Scientist: How does an antibody grip a helical surface where exposed hydrocarbon lies among charges of both signs? The target is the large ribosomal subunit protein bL12 of Prochlorococcus marinus.

Its sequence is: MSKKTDEILDSLKSLSLLEASELVKQIEEAFGVSAAASAGVVMAAPGAGGGASAAGEAAEEKTEFDVILESFDAAAKIKVLKEVRNATGLGLGEAKAMVEAAPKTIKEGASKEDAEALKKAIEAVGGKVTLK

The starting Fv is: VH: DVQLQESGPSLVKPSQTLSLTCSVTGDSITSDIWSWIRKFPGNRLEYMGYVDPEGDTFYNPSLKSRISITRDTSKNQYYLDLNSVTTEDTATYYCANDGFEYWGQGTLVTVSA VL: DIVLTQSPATLSVTPGNSVSLSCRASQSVRNFLHWYQQKSHESPRLLIKYASERESGIPSRFRGRGRGTRFRLSINSVETEDFGMYFCQQSRGDLLTFGGGTKLEIK

Structure prediction before any mutation:
């Protein structure tokens, strides 16, 4: 339990009912979810947090992706290799070994935007990519 | 049955440019990355660099001011130019694919006045 | 640059005996270490890739092992066709480097 979360809890205790209602609405807008739907998901989540945890459950949407090179057309191998090198920073030999070992995870923990961009780049040159 | 063959002069004078051609048959050069390697007297091998089918290159830093590797996909050939040669550039020059599964026969280039 | 040091420089052996050749890297190359044979007036021939994987058509008497900085090539029951130069080469980075070679010669 961090000191930051304790301070937030103390601040919440000082709110009036109206102010708490407004805060819940602002949390919903900030995270792009309904508190009612988030509360349903939070029943499966770590349990101690209450209403703020319910807003935090909106962040349970997957924010990090593993990028898996599934396969590639034989004619596209070198172009796929170049995209993998660009995305991983690996030397040519390591990147080649990785591509030849497909199906293989080529990047872990990428943002949704980065993972989708890499998938698009590889698929544009004849690779097949899965995000997990 | 991919085959590689080097061609070019066997004698080059100091300060001139050494120019070699590698002709590839049995596969398209767009399917791999292609390298130049040389072997000095005394059996020391040196990796010189590569070119890919799109013309992107890597050069050994010890050669970077003097080396150029290019290709012509319509002729299925790639090339080595090494500028300002000295007698220390005397070596057998090989072309090879990236994984070094296929090598040319090698061509001896002597740099001598 | 990754320096590969091969030892011994020359290894004399009677056909039928077994030998082991050493390659040491100045820094880890993981398993990105490959072995080549070169006979007089011939091009290098890939024997072993990725430390231990025999290339297609290479006899089983050639065995590679190692990881990181220390690698060995074993030749069981050396045949007369095996005499020549042996080189290790690393491919971990973009700058590929070779060892200085081991000459395998008839005793």
């Amino acid at each position: 339990m961090s000191k930051k979360t304790d301070e937030i809890l103390d601040s919440l205790k000082s709110l009036s009912l109206l102010e708490a209602s407004e805060l819940v609405k602002q949390i919903e807008e900030a995270f792009g979810v309904s508190a009612a739907a988030s509360a349903g998901v939070v029943m499966a989540a770590p349990g101690a947090g209450g209403g703020a945890s319910a807003a935090g459950e909106a962040a349970e949407e997957k924010t990090e992706f593993d990028v898996i090179l599934e396969s590639f057309d034989a004619a596209a191998k070198i172009k796929v290799l170049k995209e993998v090198r660009n995305a991983t920073g690996l030397g040519l030999g390591e990147a080649k070994a990785m591509v030849e070992a497909a199906p293989k995870t080529i990047k872990e923990g990428a943002s949704k935007e980065d993972a989708e961009a890499l998938k698009k780049a590889i698929e544009a040159v004849g690779g097949k990519v899965t995000l997990k | 049955d991919v085959q590689l063959q080097e061609s070019g002069p066997s004698l080059v004078k100091p300060s001139q440019t050494l120019s070699l051609t590698c002709s590839v048959t049995g596969d398209s050069i767009t399917s791999d990355i292609w390298s130049w390697i040389r072997k000095f007297p005394g059996n020391r091998l040196e990796y010189m660099g590569y070119v890919d089918p799109e013309g992107d290159t890597f050069y050994n830093p010890s050669l970077k001011s003097r080396i150029s590797i290019t290709r012509d996909t319509s002729k299925n050939q790639y090339y080595l130019d090494l500028n300002s040669v000295t007698t220390e550039d005397t070596a057998t020059y090989y072309c090879a694919n990236d994984g070094f599964e296929y090598w040319g026969q090698g061509t001896l280039v002597t740099v001598s006045a | 640059d990754i320096v590969l040091t091969q030892s011994p420089a020359t290894l004399s052996v009677t056909p039928g005996n077994s030998v082991s050749l050493s390659c040491r890297a100045s820094q880890s190359v993981r398993n990105f270490l490959h072995w080549y044979q070169q006979k007089s007036h011939e091009s290098p021939r890939l024997l072993i890739k990725y430390a231990s994987e025999r290339e297609s058509g290479i006899p089983s008497r050639f065995r590679g092992r190692g990881r990181g900085t220390r690698f060995r090539l074993s030749i069981n029951s050396v045949e007369t066709e095996d005499f020549g130069m042996y080189f290790c080469q690393q491919s971990r980075g973009d700058l590929l480097t070779f060892g200085g070679g081991t000459k395998l010669e008839i005793k």

Colleague: It has to cover the hydrocarbon while accommodating those charges. Every structure and outcome here is computed, with no experiment to confirm it. Antibody residues carry HC or LC and are numbered sequentially along each chain; unlabelled residues are the target's.

Scientist: Take asparagine in place of HC Pro53, tyrosine in place of HC Asp56 and aspartate in place of LC Phe32. The proline touches Ile78, Asp56 pairs with Lys82, and the phenylalanine covers Gly93, Glu94 and Ala97. What happens?

Colleague: Predicted affinity is lower, so the start remains the parent sequence. No reliable pose emerges. Putting an acid near Glu94 may contribute.

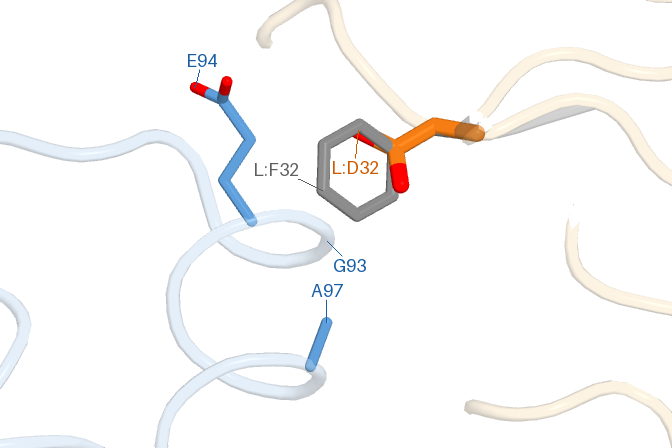
Aspartate in place of LC Phe32, overlaid on the earlier pose near Gly93, Glu94 and Ala97, with the old side chain gray, the new orange and target residues blue. In every panel, a dashed line is a polar contact in that particular model; the discussion ignores those that don't recur across predictions.

Scientist: What about serine in place of HC Thr30, tryptophan in place of HC Asp52 and threonine in place of LC Ser91? Thr30 has no steady contact, Asp52 pairs with Lys82, and Ser91 makes a backbone hydrogen bond with Gly93.

Colleague: Predicted affinity is much higher, and all three carry forward. HC Trp52 spreads over Ile78, Leu81, Lys82 and Leu92, while the other two only graze the target. Burying that hydrocarbon plausibly outweighs the lost salt bridge, though this step cannot apportion credit.

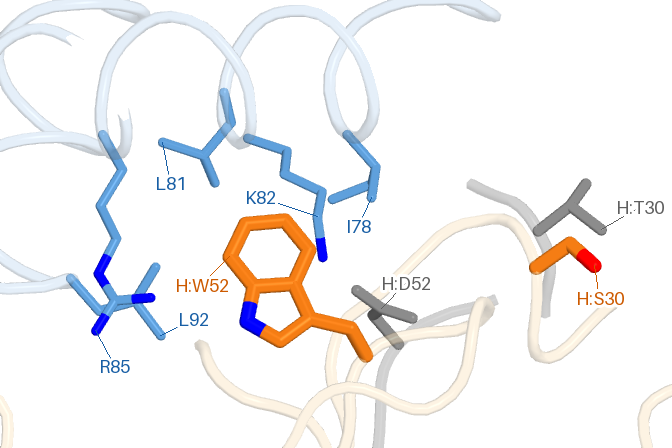
Tryptophan in place of HC Asp52 and serine in place of HC Thr30, with Ile78, Leu81, Lys82, Arg85 and Leu92.

Scientist: HC Glu54 rests against Lys82 and forms a salt bridge with it. And with aspartate in its place?

Colleague: That scores above the parent sequence and is kept. The contacts are unchanged, so they don't explain it; perhaps the shorter side chain loses less freedom on pairing.

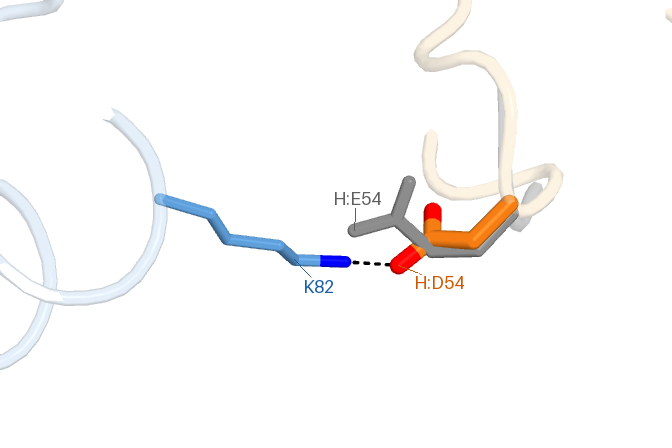
Aspartate in place of HC Glu54, beside Lys82.

Scientist: Consider aspartate in place of HC Trp52, glutamate in place of HC Asp54 and proline in place of LC Leu95. The first two hold the hydrophobic patch and Lys82; the leucine has no steady contact.

Colleague: The set is predicted to diminish binding greatly and is dropped. The pose is uncertain, but losing the ring is a likely cost.

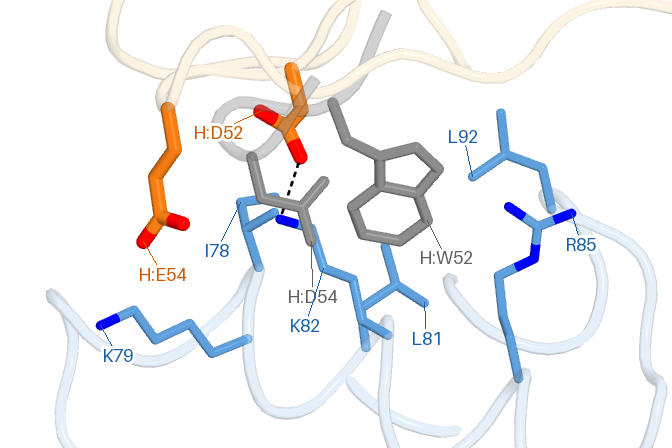
Aspartate in place of HC Trp52 and glutamate in place of HC Asp54, around Ile78, Lys82 and Leu92.

Scientist: How about glutamate in place of HC Asp56, aspartate in place of HC Gly99 and tyrosine in place of LC Arg92? Asp56 pairs with Lys82, Gly99 brushes Lys96, and Arg92 pairs with Glu94.

Colleague: Predicted affinity is higher, making this the parent sequence. HC Glu56 reaches both Lys82 and Arg85, and HC Asp99 pairs with Lys96, although it sits near the like-charged Glu100. LC Tyr92 lies against Glu94. The new salt bridges may outweigh the one surrendered and a lost hydrogen bond from HC Tyr50 to Arg85.

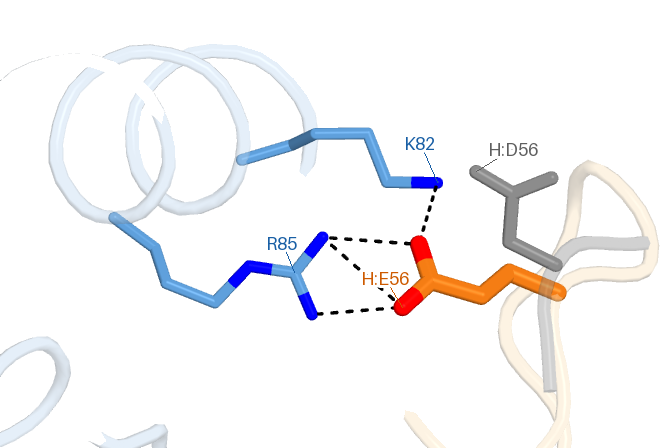
Glutamate in place of HC Asp56, with Lys82 and Arg85.

Scientist: Suppose we have glycine in place of HC Asp32, glutamine in place of HC Asp54 and tryptophan in place of LC Tyr50. Asp32 skims Ile78, Asp54 pairs with Lys82, and the tyrosine touches Ala97 and hydrogen-bonds to Glu100.

Colleague: It scores far below the parent sequence, which stands. Without a dependable pose, I can only suspect the missing charge and hydroxyl.

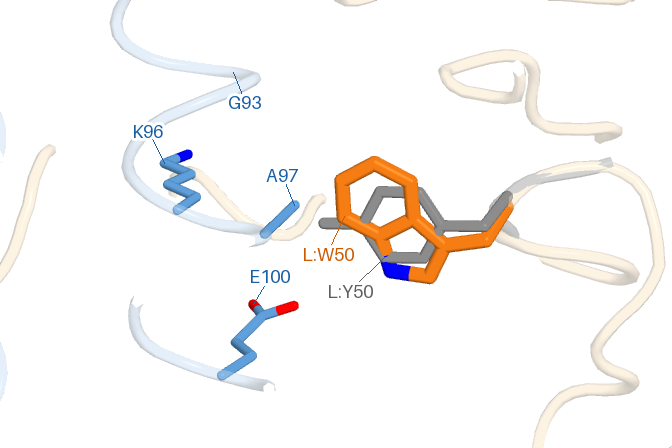
Tryptophan in place of LC Tyr50, overlaid on the earlier pose near Ala97 and Glu100.

Scientist: And leucine in place of HC Ile33, aspartate in place of HC Trp52 and glycine in place of HC Asp99? Ile33 touches Leu92, Trp52 covers its patch, now including Arg85, and Asp99 pairs with Lys96.

Colleague: Predicted affinity is much lower, so none is kept. HC Leu33 touches Ile78 and Leu92, and HC Asp52 pairs with Lys82. That apparently cannot replace the ring's coverage and the lost bridges from HC Asp99 to Lys96 and HC Glu56 to Arg85.

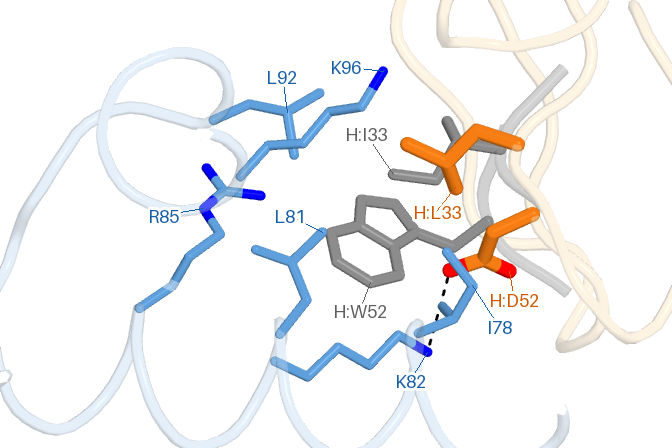
Aspartate in place of HC Trp52 and leucine in place of HC Ile33, near Ile78, Lys82 and Leu92.

Scientist: What does aspartate in place of HC Trp52 do alone, given the five residues under that ring?

Colleague: It is predicted to diminish binding sharply, so tryptophan stays. The aspartate scarcely reaches Lys82, and HC Glu56 loses Arg85. This isolates the position: the patch seems to need a broad nonpolar face more than another charge.

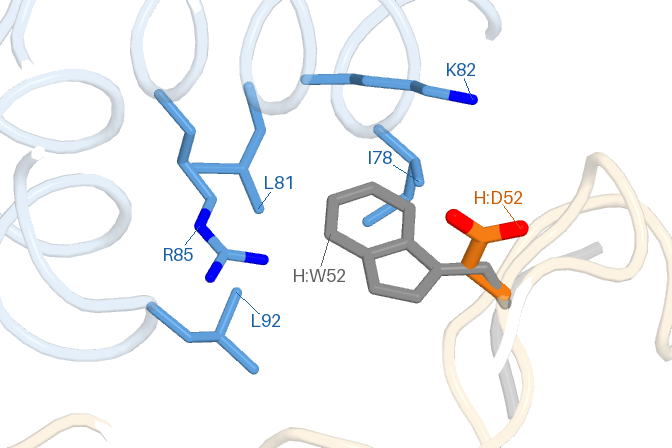
Aspartate in place of HC Trp52, with Ile78, Leu81, Lys82, Arg85 and Leu92.

Scientist: Take glycine in place of HC Tyr50, isoleucine in place of HC Asp54 and glutamate in place of LC Arg30. They contact Leu92, Lys82 and Glu94, respectively.

Colleague: The variant scores far below the parent sequence and is discarded. No trustworthy pose results, though removing a ring and two salt bridges, with an acid now facing Glu94, offers several possible causes.

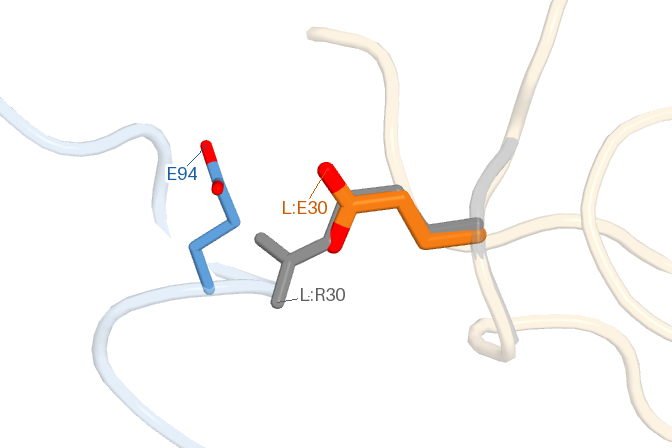
Glutamate in place of LC Arg30, overlaid on the earlier pose beside Glu94.

Scientist: And isoleucine in place of HC Asp54, the Lys82 partner, by itself?

Colleague: Predicted affinity is much lower; aspartate remains. Isoleucine leans on Lys82 but cannot pair with its charge, which suggests that the salt bridge is what counts here.

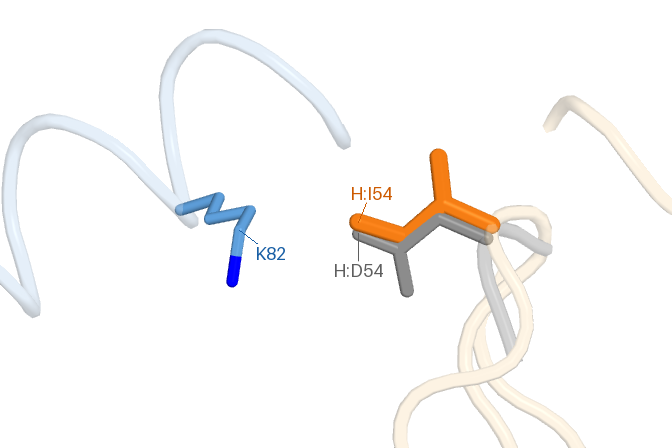
Isoleucine in place of HC Asp54, beside Lys82.

Scientist: What of threonine in place of HC Trp52, valine in place of LC Tyr92 and glycine in place of LC Asp94? The rings cover the hydrophobic patch and Glu94, while the aspartate grazes Gly91.

Colleague: Together they are predicted to diminish binding greatly and are left behind. The pose is unreliable; smaller side chains probably leave too much uncovered.

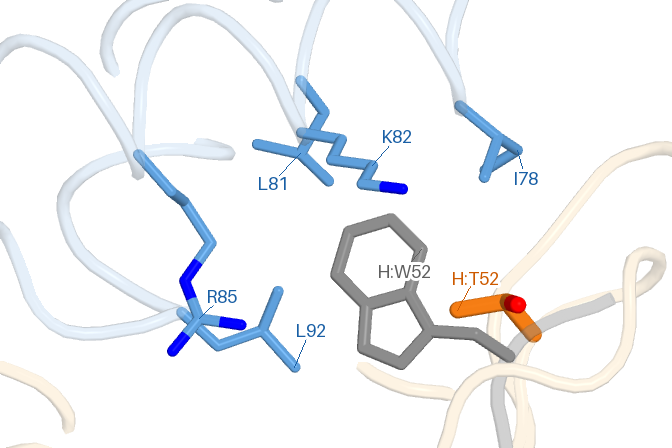
Threonine in place of HC Trp52, with Ile78, Leu81, Lys82, Arg85 and Leu92.

Scientist: HC Ser30 just brushes Ile78. What does valine in its place do?

Colleague: Predicted affinity is about the same, and serine stays. Valine is equally peripheral, so it presumably buries little.

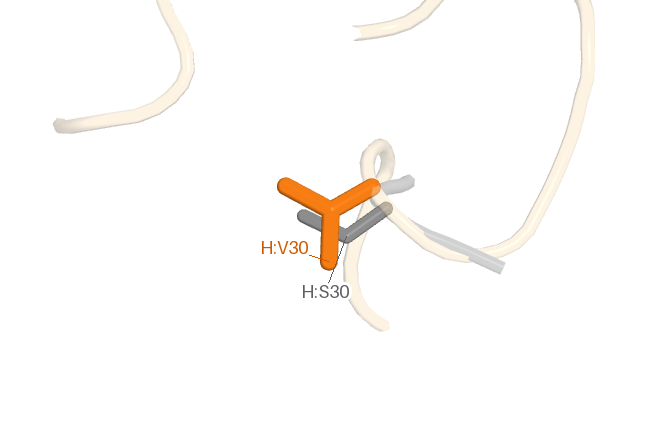
Valine in place of HC Ser30, with no target residue close enough to draw.

Scientist: Consider phenylalanine in place of HC Ser31, tryptophan in place of HC Asp99 and leucine in place of LC Phe32. Ser31 skims Ile78, Asp99 pairs with Lys96, and Phe32 spans Gly93, Glu94 and Ala97.

Colleague: It scores about level with the parent sequence, which is retained. HC Phe31 touches Ala75, and HC Trp99 lies against Lys77, Ile78, Leu81 and Lys96, hydrogen-bonding to Glu100. But the Asp99 salt bridge goes, and LC Leu32 keeps only Glu94. Gains and losses may cancel.

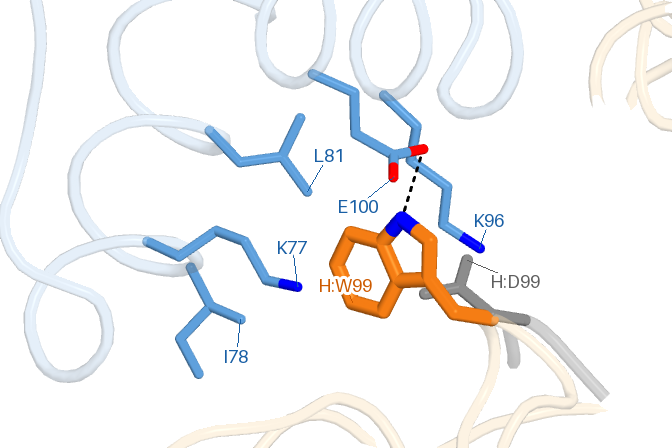
Tryptophan in place of HC Asp99, with Lys77, Ile78, Leu81, Lys96 and Glu100.

Scientist: How about glutamine in place of HC Trp52, tyrosine in place of HC Asp54 and glycine in place of LC Tyr50? Those hold the hydrophobic patch, Lys82, and Ala97 with Glu100.

Colleague: Predicted affinity is far lower, so the parent sequence holds. No convincing pose appears, perhaps because three anchors change together.

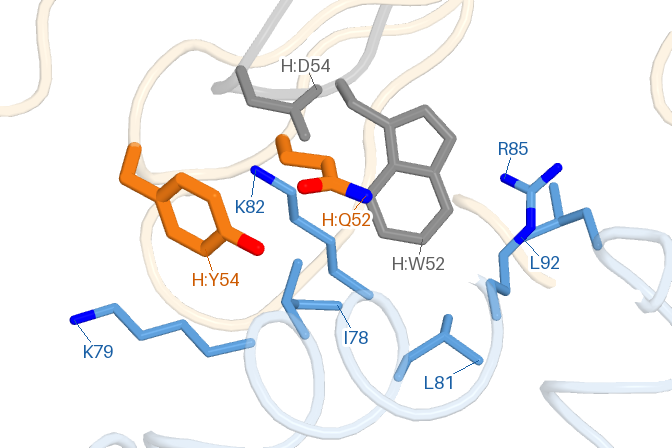
Glutamine in place of HC Trp52 and tyrosine in place of HC Asp54, around Ile78, Lys82 and Leu92.

Scientist: And leucine in place of HC Asp32, methionine in place of HC Tyr50 and phenylalanine in place of LC Tyr92? The aspartate grazes Ile78, and the tyrosines touch Leu92 and Glu94.

Colleague: This scores far below the parent sequence and is not kept. Each replacement keeps the same partner, while HC Ile33 shifts from Leu92 to Ile78. The contacts don't account for so large a drop.

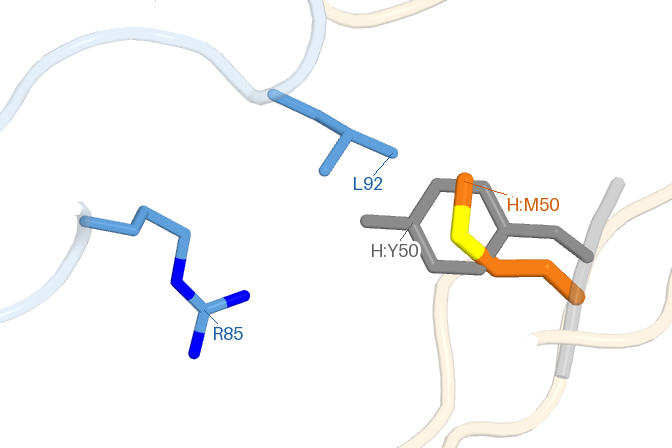
Methionine in place of HC Tyr50, with Arg85 and Leu92.

Scientist: Which design comes out best overall?

Colleague: The one carrying HC Ser30, Trp52, Asp54, Glu56 and Asp99 with LC Thr91 and Tyr92. It scores far above the start, with a confidently modelled interface.

Its sequence is: VH: DVQLQESGPSLVKPSQTLSLTCSVTGDSISSDIWSWIRKFPGNRLEYMGYVWPDGETFYNPSLKSRISITRDTSKNQYYLDLNSVTTEDTATYYCANDDFEYWGQGTLVTVSA VL: DIVLTQSPATLSVTPGNSVSLSCRASQSVRNFLHWYQQKSHESPRLLIKYASERESGIPSRFRGRGRGTRFRLSINSVETEDFGMYFCQQTYGDLLTFGGGTKLEIK

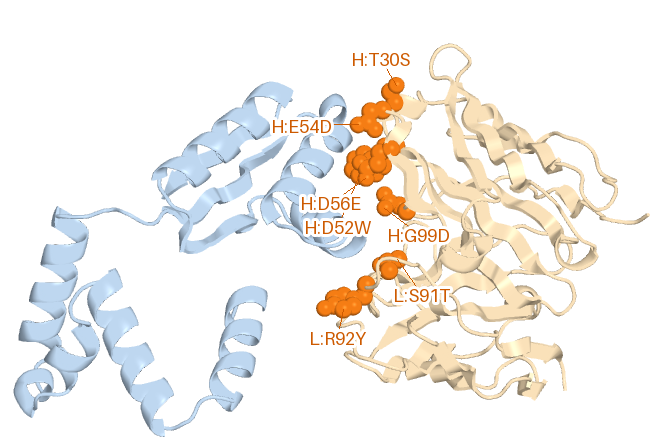
The whole final complex, with the target pale blue, the binder pale orange and side chains that differ from the start as orange spheres.

Scientist: So what does this target want?

Colleague: The predictions favor a large aromatic at HC position 52, over Ile78, Leu81 and Leu92, bordered by acids: aspartate at HC 54 for Lys82 and, less certainly, glutamate at HC 56 for Lys82 and Arg85. Both single mutations that remove that ring or the HC 54 charge cost heavily in predicted affinity.

The other contacts are not tested individually. HC Ile33 and Tyr50 cover Leu92, HC Asp98 and Asp99 meet Lys96, LC Arg30 pairs with Glu94, and LC Phe32, Tyr50 and Tyr92 lie along the Gly93 to Glu100 helix. HC positions 30 and 99 appear to have some latitude. The predictions argue against shrinking the central ring, neutralizing the acid at HC 54 or, more tentatively, placing acids opposite Glu94.